# Side-chain swaps in a minibinder against a PucR helix-turn-helix domain

The binder covers a largely helical surface of the PucR C-terminal helix-turn-helix domain-containing protein from Micrococcaceae, where leucines and phenylalanines lie among polar and charged residues. The target sequence may represent one domain of the protein. All structures and binding effects described here are computed rather than measured.

Target sequence: MENFTTAAFRHRSLWALLRDDAELAVTLRAFFDASLDVAECAKRMQLHKNTVYYRIGKVSRITDLDFGNPRHSLVALLHVQEWAGTQKEHVGQK

Starting binder sequence: SSSISSEELLRKLIRAARKAAKYLASDEDDEEENEELVKEFIRLLNEMKRRIRSGEVEGEESSEASPDRFVYKLIMRVKKELKEEE

The predicted pose of the binder on its target:
Amino acid sequence: MENFTTAAFRHRSLWALLRDDAELAVTLRAFFDASLDVAECAKRMQLHKNTVYYRIGKVSRITDLDFGNPRHSLVALLHVQEWAGTQKEHVGQK
Amino acid sequence: SSSISSEELLRKLIRAARKAAKYLASDEDDEEENEELVKEFIRLLNEMKRRIRSGEVEGEESSEASPDRFVYKLIMRVKKELKEEE
Repeated sequence: MENFTTAAFRHRSLWALLRDDAELAVTLRAFFDASLDVAECAKRMQLHKNTVYYRIGKVSRITDLDFGNPRHSLVALLHVQEWAGTQKEHVGQK
Repeated sequence: SSSISSEELLRKLIRAARKAAKYLASDEDDEEENEELVKEFIRLLNEMKRRIRSGEVEGEESSEASPDRFVYKLIMRVKKELKEEE
């Protein structure tokens, strides 16, 4: 049904999420910066683990991506890193 | 830290990015090998970003103001290779 080669270039729901929901986008980026470790992600963002679990779960439901699946994780990584590289040069968050 | 040079790290990262591109281009689902491949790619990427942020990287990469810019360029390379695999 879905072709992962096509998904790697054009995961429409993930792109829309990254553009429309800055909170989820930043959380997803931090999740990968933390090597998919929720506790480390929460620590870096100064959030409770339950908040990170909720947000990552929401991303998974919206995009139909399973971060336990290596192909899905790679697709998400490529999208979120491209998104991050195109963001404002000046967005430094504490 | 006991670590490879930034030049060696970059070489490893590019190689890992190429493996990731081939994985995405293929329909084969060798879960064990590909799980390790993706984990290694993420690890190398995060270490390179850390070095860029801390100023440990020499050369052209150190002129970038943000680790995100470096990673963006790397992602563009991966996407180009996926296109060629098609």

The binder has 86 residues and meets the target with three helices. Each swap is made in the working design, meaning the best so far, and is compared with it. The starting binder is the first working design.

## 1. E35D

Predicted binding is unchanged by E35D, in the binder's second helix. The shorter aspartate rests against target Pro70, as the glutamate does. A new salt bridge between binder Asp29 and target Arg71 brings no evident benefit, and the working design keeps Glu35.

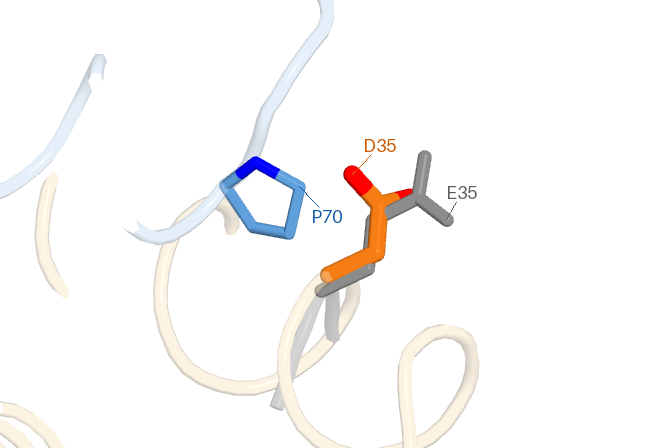
The E35D swap beside target Pro70, with the old side chain in gray, the new one in orange and target residues in blue. Throughout, dashed lines are the polar contacts of just the one model drawn; some don't hold up in repeat predictions, and the text doesn't count them.

## 2. E31K

The charge reversal E31K, also in the second helix, is predicted to be harmless. Either side chain only grazes target Pro70, so its charge probably matters little. Glu31 stays.

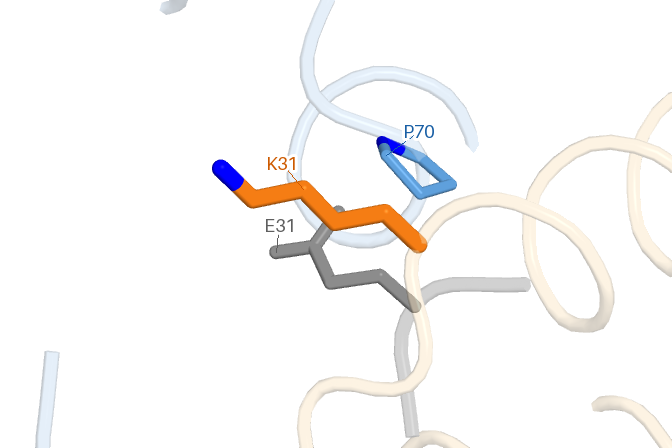
The E31K swap with target Pro70.

## 3. K49Y

With K49Y, predicted affinity falls sharply. Lys49, in the binder's second helix, forms a salt bridge with target Asp33, which a neutral tyrosine cannot replace. That loss may contribute, but the variant cannot be placed reliably on the target, so its contacts are unknown. The swap is dropped.

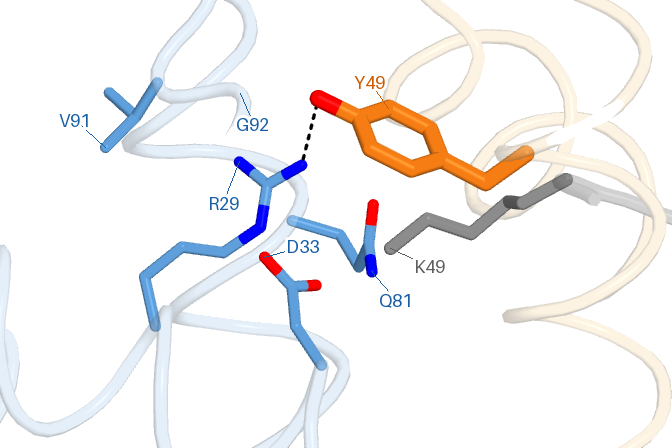
The K49Y swap with target Arg29, Asp33 and Gln81.

## 4. I75L

Predicted affinity increases with I75L, in the third helix. Isoleucine lies against target Leu78 and Gln81, whereas leucine meets target Phe4. Binder Lys49 also gains a hydrogen bond to target Gln81. Leucine branches farther from the backbone, which may help it reach the aromatic ring, and it generally suits helices well. This becomes the working design.

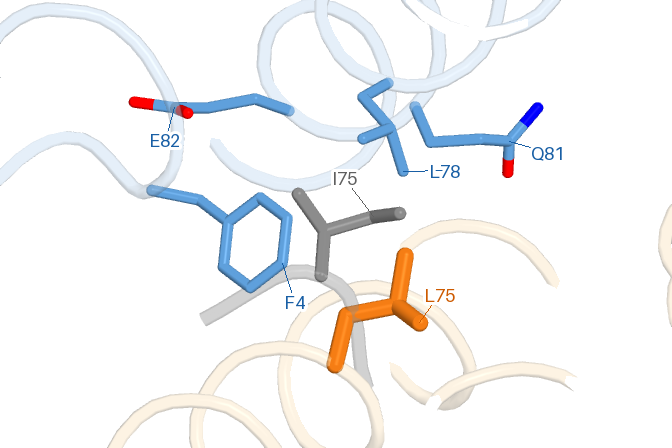
The I75L swap among target Phe4, Leu78, Gln81 and Glu82.

## 5. Y23W

Y23W, in the first helix, leaves predicted binding unchanged. Tryptophan preserves the tyrosine's packing against target Pro70, Arg71 and Leu74, along with the hydrogen bond from the binder backbone to Arg71. The side-chain hydrogen bond to the Arg71 backbone disappears, while binder Leu24 gains contact with that arginine. Either aromatic ring appears to serve, and Tyr23 is retained.

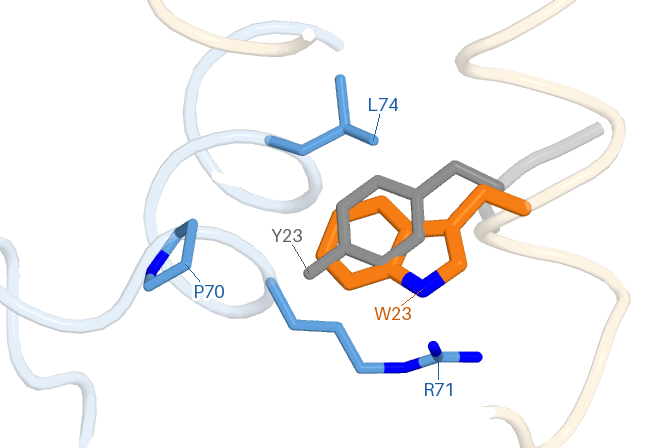
The Y23W swap with target Pro70, Arg71 and Leu74.

## 6. Y72E

Y72E is predicted to be harmful. From the third helix, the tyrosine covers target Glu82, Gly85 and Thr86, but glutamate makes no lasting contact. Binder Leu45 also loses target Gln81, and binder Arg69 loses its hydrogen bond to the target Gly85 backbone. Reduced packing and a negative charge near Glu82 are plausible causes. Tyr72 remains.

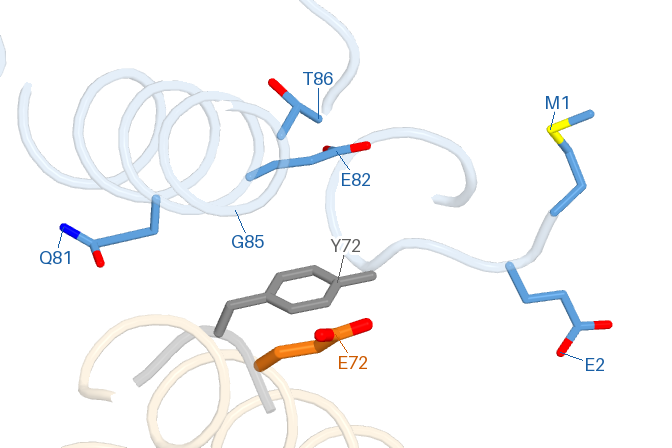
The Y72E swap with target Glu82, Gly85 and Thr86.

## 7. N46F

Predicted affinity is much lower with N46F. In the second helix, Asn46 hydrogen-bonds to target Ser35 and to the backbone of target Phe32 and Asp33. Phenylalanine touches target Asp33 and Arg44 but makes none of these bonds, and binder Ile42 loses contact with Ser35. The site seems to need a compact polar group more than added bulk, and the swap is discarded.

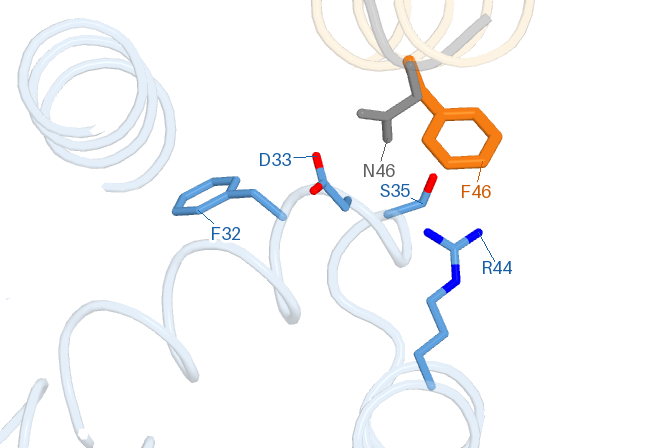
The N46F swap with target Phe32, Asp33, Ser35 and Arg44.

## 8. D68T

D68T, in the third helix, greatly reduces predicted binding. Threonine keeps the aspartate's contact with target Ala84 but not its salt bridge to target Arg29. Binder Arg69 and Tyr72 also lose their contacts with target Gly85, and binder Leu45 leaves target Gln81. The cost may therefore reflect a wider disturbance around the neutral, branched side chain. Asp68 is kept.

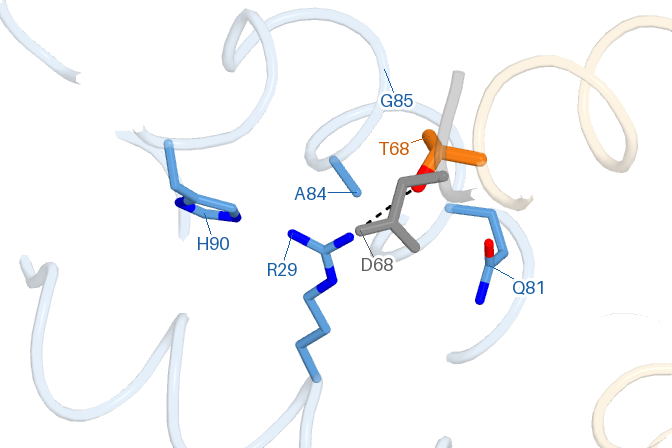
The D68T swap with target Arg29, Gln81, Ala84 and Gly85.

## 9. E35L

E35L is predicted to be harmless. Leucine sits against target Pro70, now joined by binder Asn34, while binder Leu45 loses contact with target Gln81. Glutamate, aspartate and leucine fare alike, suggesting that this contact demands no particular chemistry. The working design stays as it is.

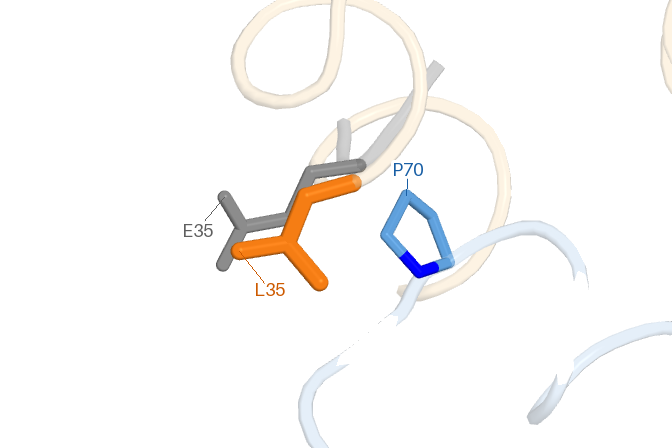
The E35L swap with target Pro70.

## 10. L45R

Predicted affinity rises with L45R, in the second helix. Leucine simply lies against target Leu77 and Gln81. Arginine keeps the Leu77 contact and adds a salt bridge to target Asp33 and a hydrogen bond to Gln81. Its hydrocarbon stem and charged tip appear well matched to this mixed surface.

Nearby, binder Ile42 gains contact with Leu77, and binder Lys49 gives up its bond to Gln81. Binder Asp68 trades its salt bridge with target Arg29 for hydrogen bonds to Gln81, so that bridge seems dispensable here. The working design now carries I75L and L45R.

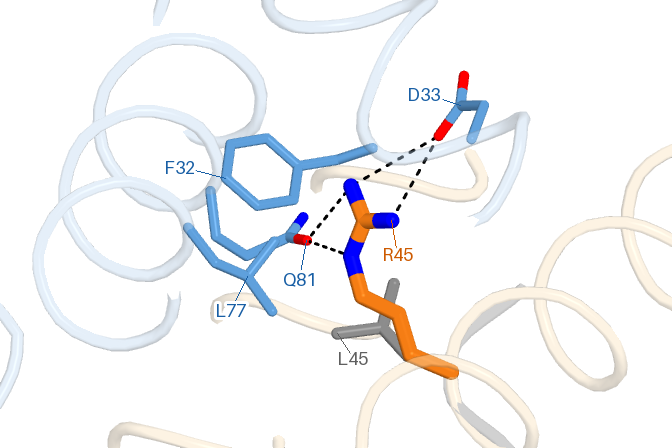
The L45R swap with target Phe32, Asp33, Leu77 and Gln81.

## 11. L24A

With L24A, in the first helix, predicted affinity decreases. Leucine contacts target Leu74 and Leu78, and its backbone hydrogen-bonds to target Arg71. Alanine retains only Leu74. Binder Ile42 and Tyr72 also lose target Leu77 and Gln81, respectively, although the Asp68 bridge to target Arg29 returns. A methyl group is probably too small for this hydrophobic patch, and Leu24 stays.

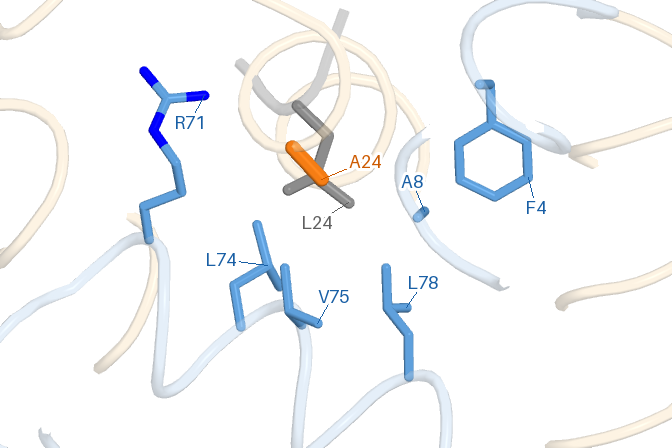
The L24A swap with target Arg71, Leu74 and Leu78.

## 12. K79L

Predicted binding is unchanged with K79L, in the third helix. Lysine hydrogen-bonds to the backbone of target Glu2 and touches target Asn3 and Phe4. Leucine keeps only Phe4, suggesting that the polar contacts add little or that nonpolar packing offsets their loss. The swap is not adopted.

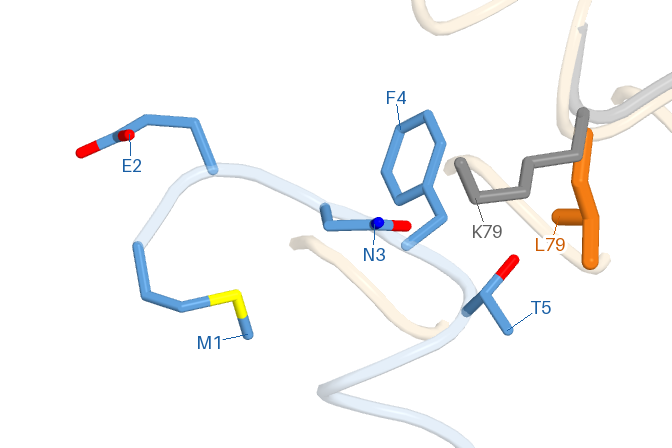
The K79L swap with target Glu2, Asn3 and Phe4.

## 13. Y72M

Y72M leaves predicted affinity about the same. Methionine gives up the tyrosine's contact with target Gln81 but still covers target Glu82, Gly85 and Thr86. Taken with Y72E, this suggests that a sizeable uncharged side chain matters more than an aromatic ring. The working design keeps Tyr72.

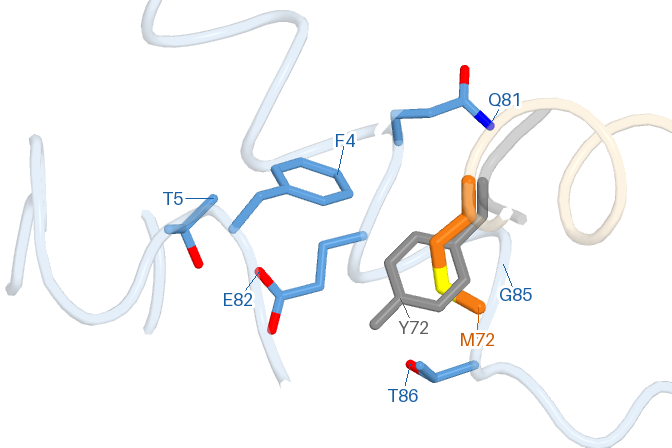
The Y72M swap with target Gln81, Glu82, Gly85 and Thr86.

## 14. E64A

E64A, in the loop before the third helix, is predicted to be harmless. Neither residue makes a persistent contact with the target, which is consistent with the lack of effect. Glu64 is retained.

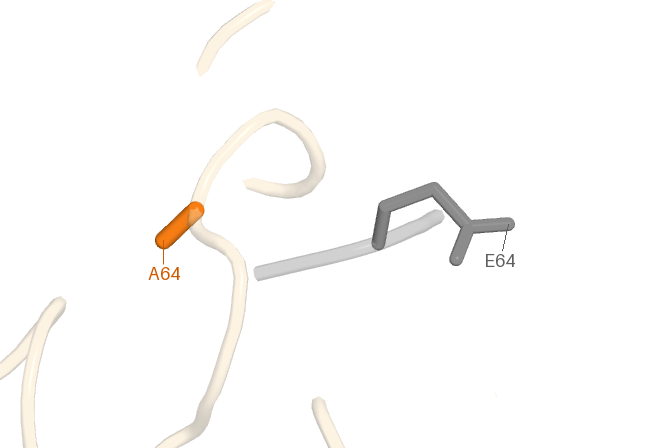
The E64A swap, with the old binder laid onto the new pose and no target residue close enough to be drawn.

## 15. K83I

After K83I, late in the third helix, predicted binding is unchanged. Lysine touches target Met1, while isoleucine finds no stable partner. This contact at the tip of the target chain appears to contribute little. Lys83 remains.

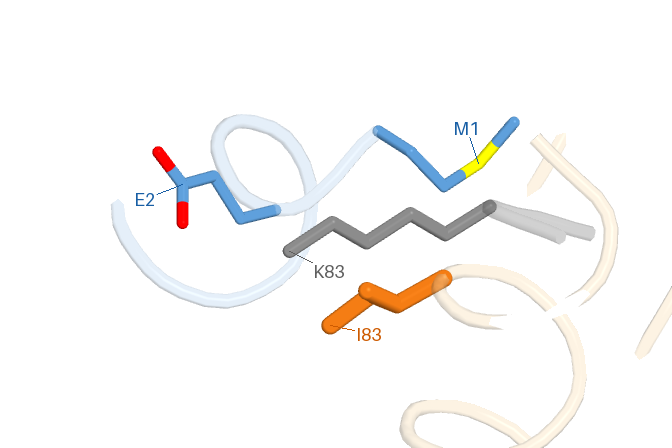
The K83I swap with target Met1 and Glu2.

## 16. D27E

D27E, in the loop after the first helix, has no appreciable effect on predicted affinity. Both acids merely brush target Arg71, so the extra length yields no firm salt bridge. The swap is not carried forward.

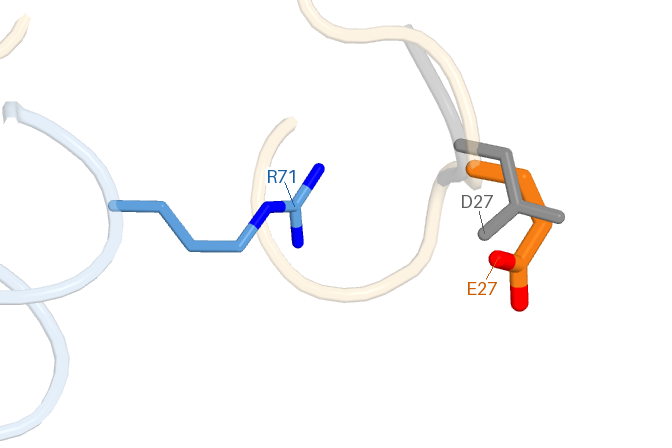
The D27E swap with target Arg71.

## 17. K79M

K79M is predicted to be harmless. Methionine loses the lysine's contacts with target Glu2 and Asn3, keeps target Phe4 and reaches target Leu78. Lysine, leucine and methionine all touch Phe4 and fare similarly, so a long aliphatic segment may suffice. Lys79 stays.

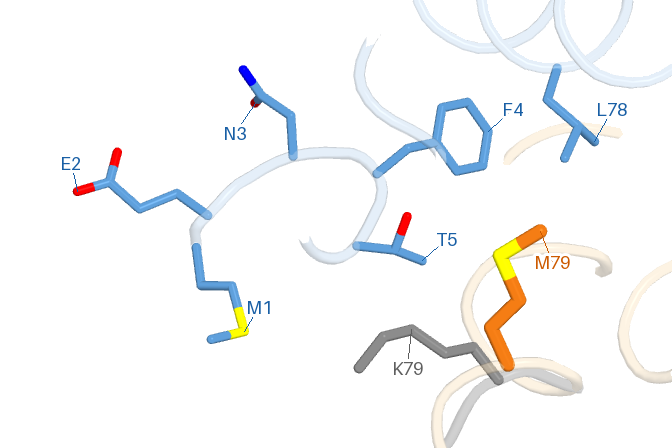
The K79M swap with target Glu2, Asn3, Phe4 and Leu78.

## The final design

The best design overall is design 10, which carries I75L and L45R. Its predicted binding is improved over the starting binder, and its interface is modelled with confidence.

Final binder sequence: SSSISSEELLRKLIRAARKAAKYLASDEDDEEENEELVKEFIRLRNEMKRRIRSGEVEGEESSEASPDRFVYKLLMRVKKELKEEE

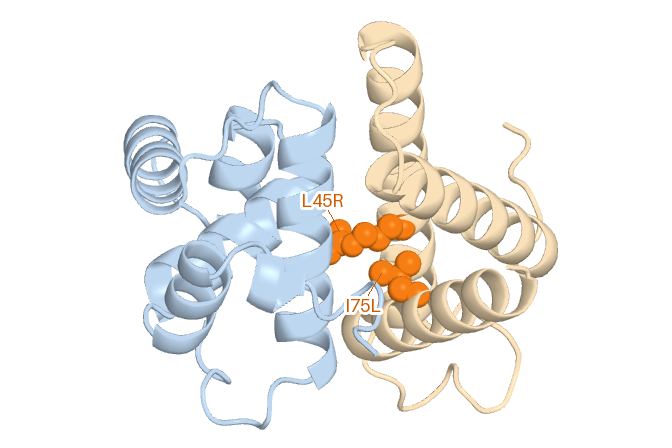
The final complex, with the target in pale blue, the binder in pale orange and the swapped side chains from I75L and L45R as orange spheres.

## What the target wants from a binder

The predictions favor nonpolar cover for target Phe4, Leu74, Leu77 and Leu78. Binder position 24 prefers leucine to alanine, position 75 prefers leucine to isoleucine, and position 23 accepts tyrosine or tryptophan. Binder Ala20, Val38, Phe41 and Ile42 also line this surface but are untested. Position 72 suits tyrosine or methionine over target Glu82, Gly85 and Thr86.

Around target Asp33 and Gln81, the predictions favor well-placed polar groups on the binder: arginine at 45, asparagine at 46, lysine at 49 and aspartate at 68. Positions 27, 31, 35, 64, 79 and 83 tolerate the swaps tried but gain nothing from them. The changes to avoid, by these predictions, are aromatic rings at 46 or 49, threonine at 68, a negative charge at 72 and a side chain too small to reach the target's leucines from 24.